The target is an IraD/Gp25-like domain-containing protein from the TACK group.

Target sequence: MSLKSDLKLKFDEAGADLQVKDGDLQLAHEEENLAQAIVHRLMTDIGELEELGHPDYGSRLYDLLGQPNTEETRGLARTYVLEALSREPRIKEIVSVTVTPNSLDMNRIDIEIIVVPVGKRRPLTVFYSMLLEVV

Starting minibinder: MKEVRKRLEKMREEFNKEVDKIAEDYRNGKITLDQAQFQLWGALLATMQEIFDYIVRNVPKKKQKRKLMKTNRILLKRFYDTLEEIS

The predicted pose of the binder on its target:
């Protein structure tokens, strides 16, 4: 076996699957790994990983930098999150994506993501917060 | 911009040190492979968040903010190389 796996799969493996063979512990780790991978996907600018074979990995959330925290901007953020998650193969269903202004920092948005992972019936809730601008 | 780039370089150096410690703890048997992988993910995401917020707060132009955030590729390469090494 090659010491090096296919570059196309590296980030999916790194973000996805830190599995333990104990079934109960494995289930907890699988959900936590998916939650981390979702956040990582959102924090990666779309196209950034093209040289590693993942041109569609990431999100367009970086397009919102410098925008005011308006309902329009939050609507775009919701759309961009949905775009990014549509490409995550471990998600069976996106239940909701809700973007609200942060209560403590008017330039920050809070993003609540509820998904059903493949092979599961129980939803997974993921939170992510993003600073749009300071001034 | 020179100050911002120096600060970013320092945050990346701190990340590299944390990654090295996690890998060493694994090699010395202090943590399991599963624990090491989990800690590597945590270090990566925390550092990326710190860098993101720093850039947004300290770099005025949107185009320059976005360009500087692409340097996260350096963190990703180090993270990936370490994950491959211990796996």
């Amino acid at each position: 076996m090659s010491l090096k796996s296919d570059l196309k799969l590296k980030f999916d493996e790194a973000g996805a699957d830190l599995q333990v063979k104990d079934g109960d512990l494995q289930l907890a780790h699988e959900e936590e790994n998916l939650a981390q991978a979702i956040v990582h996907r959102l924090m990666t600018d779309i196209g950034e990983l093209e040289e590693l074979g993942h041109p569609d990995y990431g999100s367009r959330l970086y397009d919102l930098l410098g925008q005011p925290n308006t309902e329009e901007t939050r609507g775009l953020a919701r759309t961009y999150v949905l775009e990014a998650l549509s490409r995550e193969p471990r998600i069976k269903e996106i239940v909701s994506v809700t973007v609200t202004p942060n209560s403590l920092d008017m330039n920050r948005i809070d993003i609540e993501i509820i998904v059903v992972p493949v092979g599961k019936r129980r939803p997974l809730t993921v939170f992510y917060s993003m600073l749009l601008e300071v001034v | 911009m020179k100050e911002v780039r120096k600060r970013l370089e320092k945050m990346r150096e701190e990340f590299n040190k944390e990654v090295d410690k996690i890998a060493e703890d694994y090699r010395n048997g202090k943590i399991t492979l599963d624990q090491a992988q989990f800690q590597l993910w945590g270090a990566l995401l925390a550092t990326m968040q710190e860098i993101f917020d720093y850039i947004v707060r300290n770099v005025p132009k949107k185009k320059q903010k976005r360009k500087l955030m692409k340097t996260n590729r350096i963190l990703l390469k180090r993270f990936y190389d370490t994950l491959e090494e211990i796996s």

All structures and outcomes here come from computational prediction; none is measured in an assay.

## Trial 1: F52L/L76M

Binder Phe52 rests on target Tyr62, Leu65 and Met130, and binder Leu76 on target His40. Relative to the start, F52L/L76M strengthens the predicted interaction, and the variant becomes the template, the best design so far. Leu52 keeps the same partners, while Met76 only grazes target His40 and Glu48. The binder shifts, perhaps seating better, and its Gln49 hydrogen-bonds to target Tyr128.

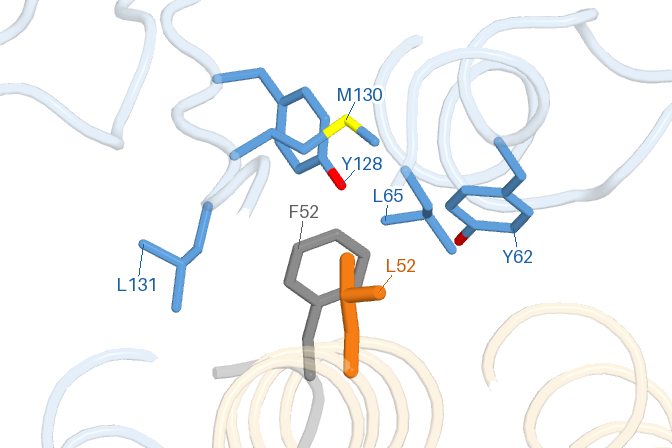
F52L, with the old side chain gray, the new one orange, and target residues including Tyr62, Leu65 and Met130 blue. In every panel, a dashed line is a polar contact in that particular model; the discussion ignores those that don't recur across predictions.

## Trial 2: W41M/I51K/M76L

Binder Trp41 lies against target Gln36 and His40; the binder's Ile51 has no steady partner and its Met76 only marginal ones. Modeling W41M/I51K/M76L stabilizes the complex, and all three changes enter the template. Met41 keeps tryptophan's partners, and the restored Leu76 meets target Glu48 and Leu49. Closer packing there may contribute, though no change is isolated.

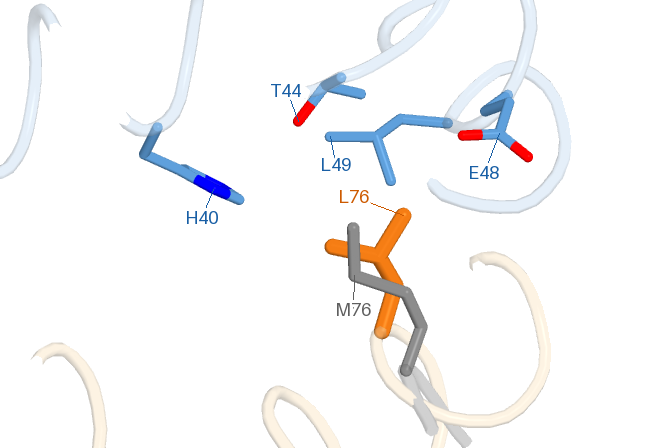
M76L beside target His40, Glu48 and Leu49.

## Trial 3: E18R/E50R/R57Q

Of these binder positions, only Arg57 engages the target, at Leu131 and Val134, near the like-charged Arg108. E18R/E50R/R57Q lowers predicted affinity and is dropped. Gln57 retains both nonpolar contacts, but binder Leu52 loses target Tyr62. Looser packing or the added positive charge may be responsible.

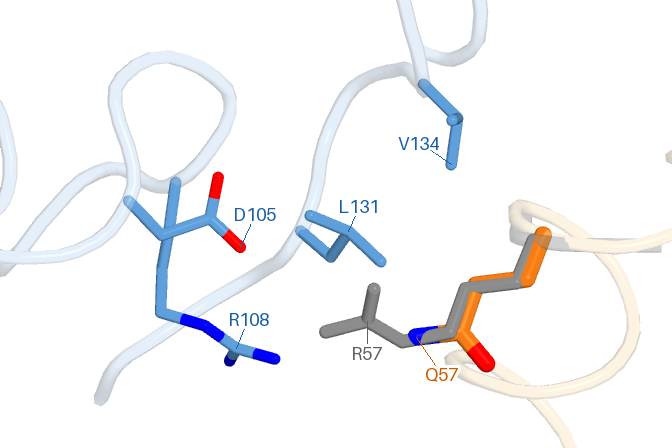
R57Q with target Asp105, Arg108, Leu131 and Val134.

## Trial 4: G42H/L45Y

Binder Gly42 grazes target Gln36, while binder Leu45 covers Gln36, Val39 and His40 on a target helix. Carrying G42H/L45Y, the design is predicted to bind far more weakly, so the template stands. His42 finds no steady partner, and Tyr45 touches target Val39 and Met43. The two rings probably crowd this helix.

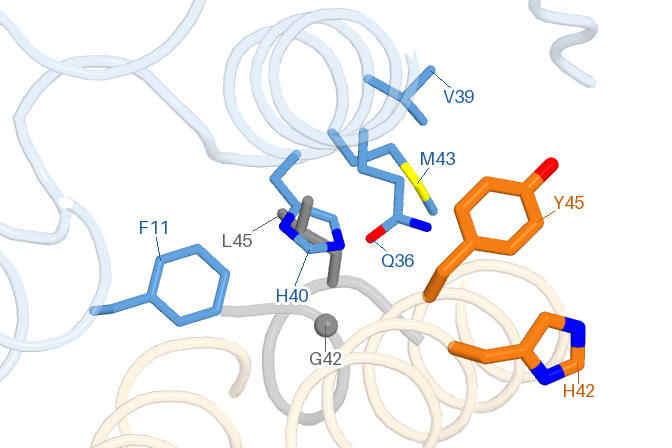
G42H/L45Y near target Gln36, Val39, His40 and Met43.

## Trial 5: E18K/F38N

Binder Phe38 leans on target Glu32 and Gln36; binder Glu18 makes no lasting contact. E18K/F38N leaves the predicted interaction about as strong and is not adopted. Asn38 hydrogen-bonds to both target residues, which may compensate for the lost ring.

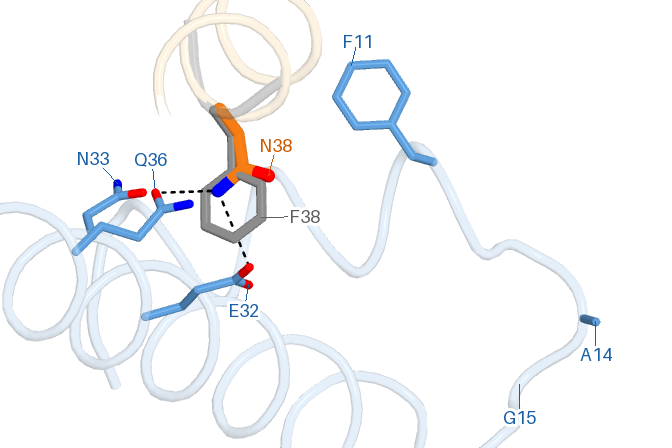
F38N facing target Glu32, Asn33 and Gln36.

## Trial 6: R12I/K67E

Neither Arg12 nor Lys67 of the binder steadily touches the target. When R12I/K67E is modeled, the complex is stabilized, giving a new template. The new residues also lack partners, so direct contacts do not explain the gain. It may be indirect: binder Lys61 and Lys65 acquire salt bridges to target Glu133 and Asp45, respectively.

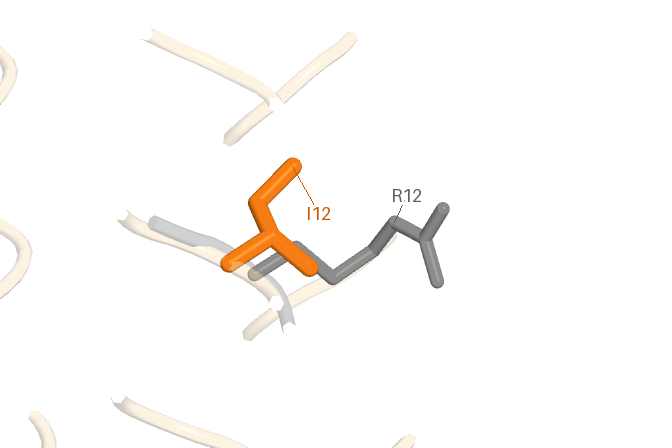
R12I, with no target residue near enough to draw.

## Trial 7: F38S/Q49H/L52K

Binder Phe38 covers target Glu32, Asn33 and Gln36. The binder's Gln49 hydrogen-bonds to the target's Ser129 backbone, and its Leu52 meets target Tyr62 and Leu65. F38S/Q49H/L52K sharply lowers predicted affinity and is discarded. Ser38 keeps only a backbone hydrogen bond, His49 moves to target Leu7, and Lys52 to target Met130. A charge probably suits that nonpolar patch poorly, though all three changes lose contacts.

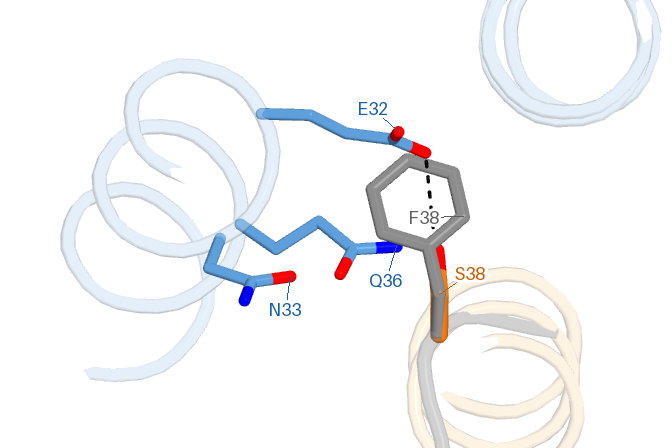
F38S by target Glu32, Asn33 and Gln36, with the old binder overlaid on the new pose.

## Trial 8: G42H/L68M/M69Y

Binder Gly42 skims target Gln36. Binder Leu68 and Met69 share target Tyr62, the methionine also reaching target Asp45 and Glu48. With G42H/L68M/M69Y, weaker binding is expected, and the template stays. His42 and Met68 keep their predecessors' contacts, but Tyr69 holds only Glu48, suggesting that a rigid ring fits less well than flexible methionine.

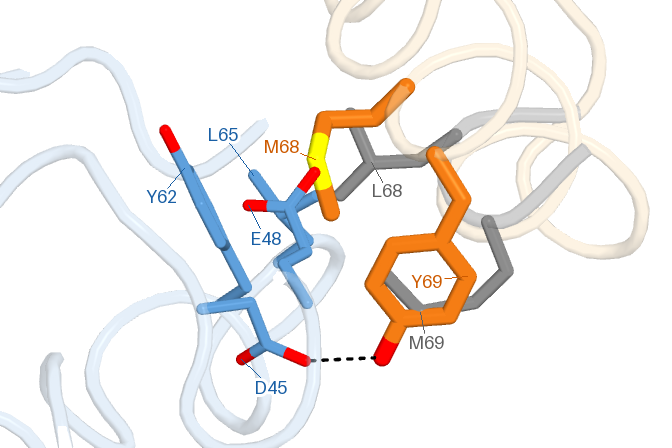
L68M/M69Y beside target Asp45, Glu48 and Tyr62.

## Trial 9: G42Y/D53W

Binder Asp53 forms a salt bridge with target Arg108, and binder Gly42 lies by target Gln36. G42Y/D53W makes the predicted interaction far weaker and is rejected. In a shifted pose, Tyr42 reaches target Ala16, and Trp53 spreads over target Asp12, Glu13, Arg108 and Leu131. The added surface apparently cannot offset the displacement and the lost charge pair.

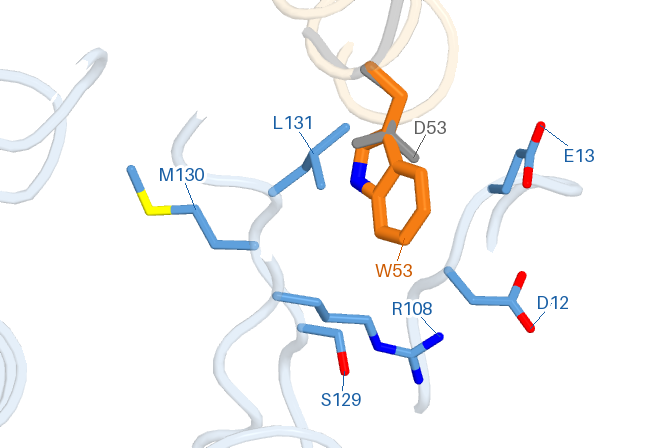
D53W among target Asp12, Glu13, Arg108 and Leu131.

## Trial 10: G42T/R57F

Binder Arg57 pairs with target Asp105 and lies along target Leu131 and Val134; binder Gly42 brushes target Gln36. G42T/R57F destabilizes the modeled complex and is not kept. Thr42 hydrogen-bonds to Gln36, but Phe57 retains only Val134. Losing the salt bridge plausibly outweighs the new bond.

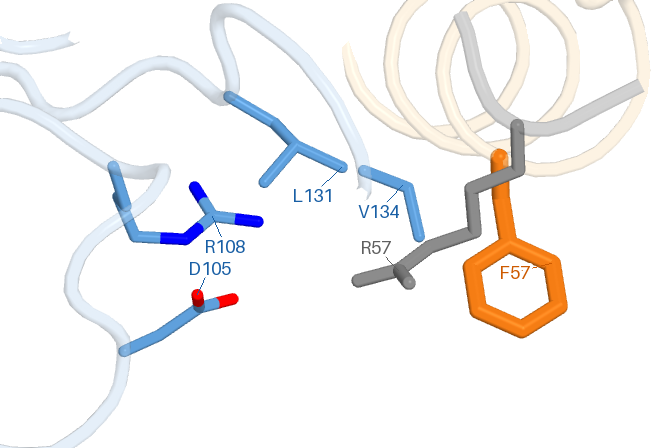
R57F near target Asp105, Leu131 and Val134.

## Trial 11: M41N/Q49I

Binder Met41 rests on target Gln36 and His40, and binder Gln49 bonds to the target backbone. Against the template, which is retained, M41N/Q49I greatly lowers computed affinity. Asn41 adds hydrogen bonds to target Asn33 and His40, while Ile49 trades its bond for nonpolar contacts. Binder Phe38 and Leu45 both lose target Gln36, a possible source of the penalty.

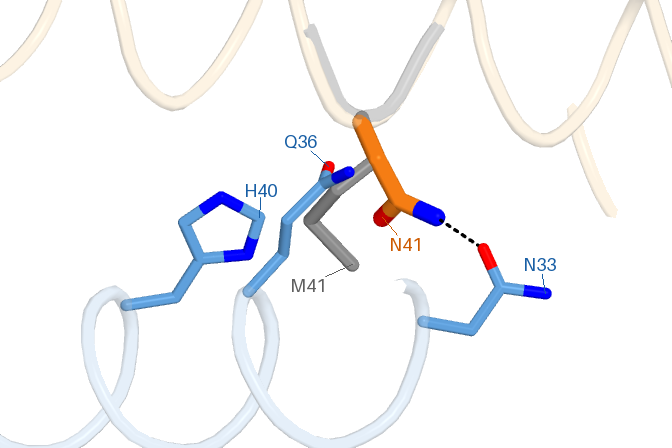
M41N with target Asn33, Gln36 and His40, the old binder overlaid on the new pose.

## Trial 12: F38L/M48L

Binder Phe38 spans target Glu32, Asn33 and Gln36, and binder Met48 meets target Met43. Carrying F38L/M48L, the design is a weaker predicted binder and is set aside. Leu48 keeps Met43, but Leu38 packs against Glu32 alone. Leucine may fall short there because it offers neither phenylalanine's breadth nor asparagine's side-chain hydrogen bonds.

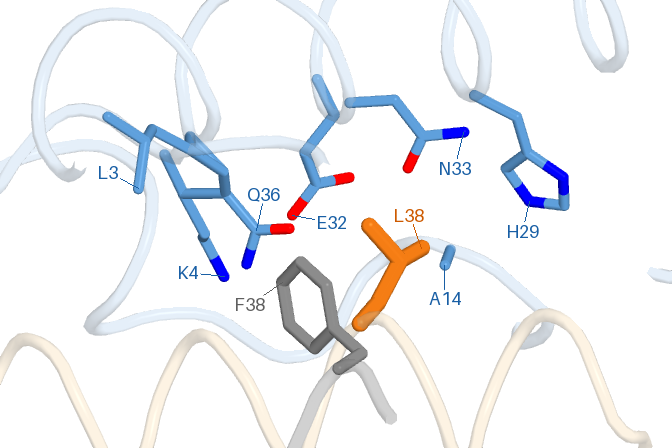
F38L beside target Glu32, Asn33 and Gln36.

## Trial 13: L45T/K61T

Binder Leu45 covers target Gln36, Val39 and His40, while binder Lys61 touches target Gly66 and Glu133. L45T/K61T weakens the predicted interaction, leaving the template in place. The pose shifts, Thr45 hydrogen-bonds to Gln36 and His40, and Thr61 disengages. The new bonds seem not to repay the lost packing and salt bridge.

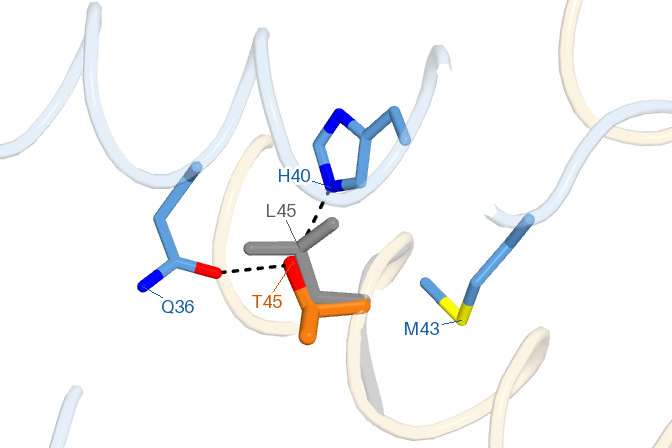
L45T near target Gln36 and His40, with the old binder overlaid on the new pose.

## Trial 14: F38Y/V56I/R57I

Binder Phe38 sits on target Glu32, Asn33 and Gln36. Binder Val56 and Arg57 share target Leu131, the arginine also pairing with target Asp105. When modeled, F38Y/V56I/R57I strongly destabilizes the complex and is dropped. Tyr38 loses Asn33, Ile56 gains target Leu65, and Ile57 forfeits the salt bridge. That lost charge pair and a shift in pose may both contribute.

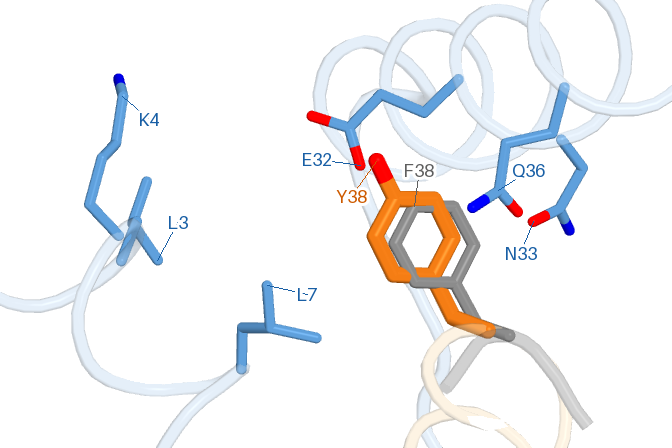
F38Y facing target Glu32, Asn33 and Gln36.

## Trial 15: K61I/L68M

Binder Lys61 pairs with target Glu133, and binder Leu68 touches target Tyr62. K61I/L68M keeps predicted affinity near baseline, and the template is unchanged. Neither new residue holds a contact. The old ones may be dispensable, or offset by a new hydrogen bond from binder Gln49 to target Tyr128.

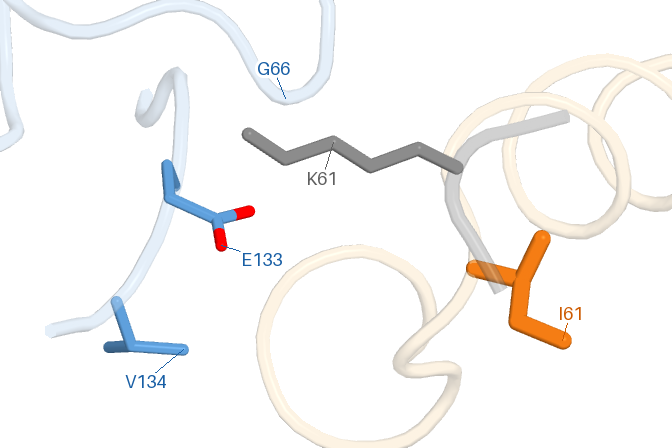
K61I with target Gly66, Glu133 and Val134.

## Trial 16: L45I/L76S

Binder Leu45 lies across target Gln36, Val39 and His40, and binder Leu76 against target Glu48. With L45I/L76S, the design is expected to bind much like the template, which stays. Ile45 preserves all three contacts, probably because it matches leucine in size and character. Ser76 makes only glancing contact, suggesting that this position bears little load here.

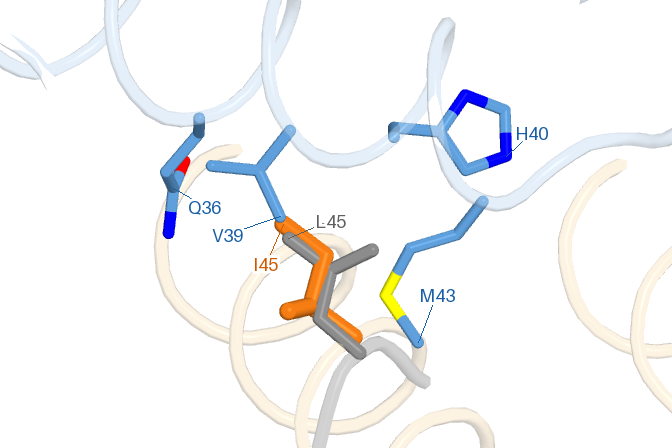
L45I against target Gln36, Val39 and His40.

## Trial 17: M69Y/N72R

Binder Met69 contacts target Asp45, Glu48 and Tyr62, while binder Asn72 skims the nearby surface. M69Y/N72R makes the predicted interaction weaker and is not adopted. Arg72 gains hydrogen bonds and a salt bridge to target Glu48, but the pose shifts and binder Tyr80 loses target His40 and Leu52. Tyr69 again misses Tyr62, and these losses may outweigh the gains.

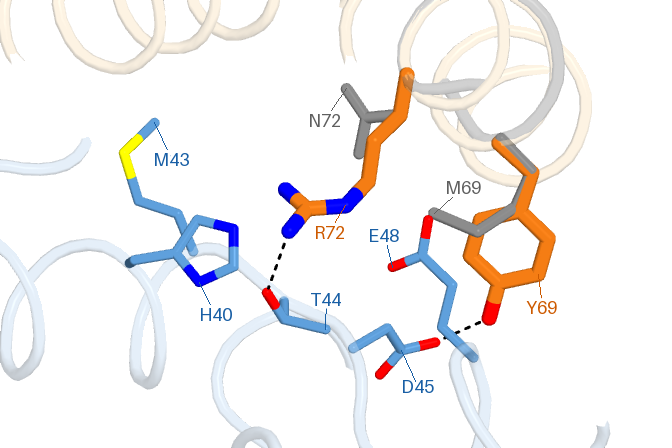
M69Y/N72R by target His40, Thr44, Asp45 and Glu48, with the old binder overlaid on the new pose.

## Trial 18: K17E/G42S

Binder Lys17 has no steady partner, and binder Gly42 just reaches target Gln36. The modeled complex is essentially unaffected by K17E/G42S, which is not carried forward. Glu17 remains free, and Ser42 brushes target Phe11 and Gln36, apparently small enough to fit.

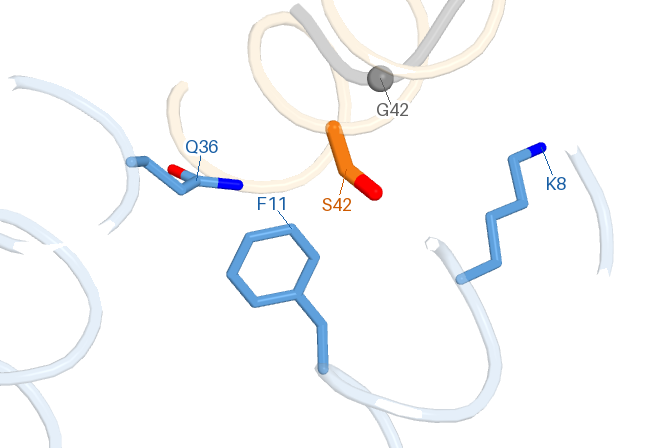
G42S near target Lys8, Phe11 and Gln36.

## The best design and what the target favors

The template from trial 6 ranks highest and is predicted to bind far better than the start, from which it differs by R12I/W41M/I51K/F52L/K67E.

Final sequence: MKEVRKRLEKMIEEFNKEVDKIAEDYRNGKITLDQAQFQLMGALLATMQEKLDYIVRNVPKKKQKRELMKTNRILLKRFYDTLEEIS

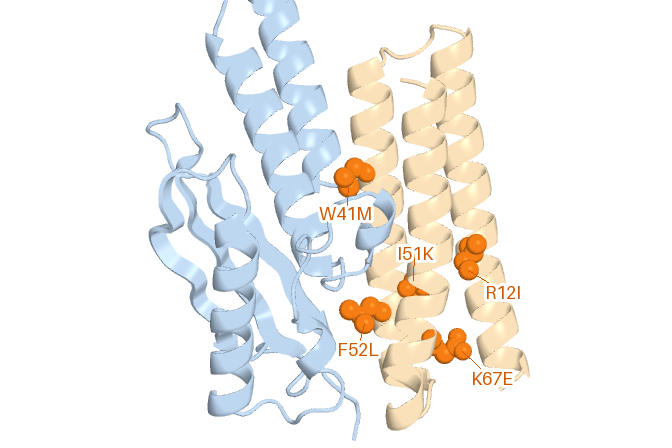
The final complex, with the target pale blue, the binder pale orange and side chains that differ from the start as orange spheres.

Because changes come in groups, preferences at single positions are inferences. The predictions favor a largely nonpolar face on the binder's second helix. Against the target helix running through Gln36 and His40, that means phenylalanine at 38 (or hydrogen-bonding asparagine), methionine at 41 and 48, glycine or serine at 42, and leucine or isoleucine at 45. Leucine at 52 and methionine at 69 suit target Tyr62. Polar anchors complete the fit: binder Gln49, Asp53 and Arg57 engage the target's Ser129 backbone, Arg108 and Asp105, respectively. Binder positions 61, 68 and 76 appear more forgiving.

The predictions disfavor designs with bulk at 42, tyrosine at 45 or 69, lysine at 52, or any of the polar anchors replaced. Extra hydrogen bonds bring no predicted gain where they come at the expense of existing packing.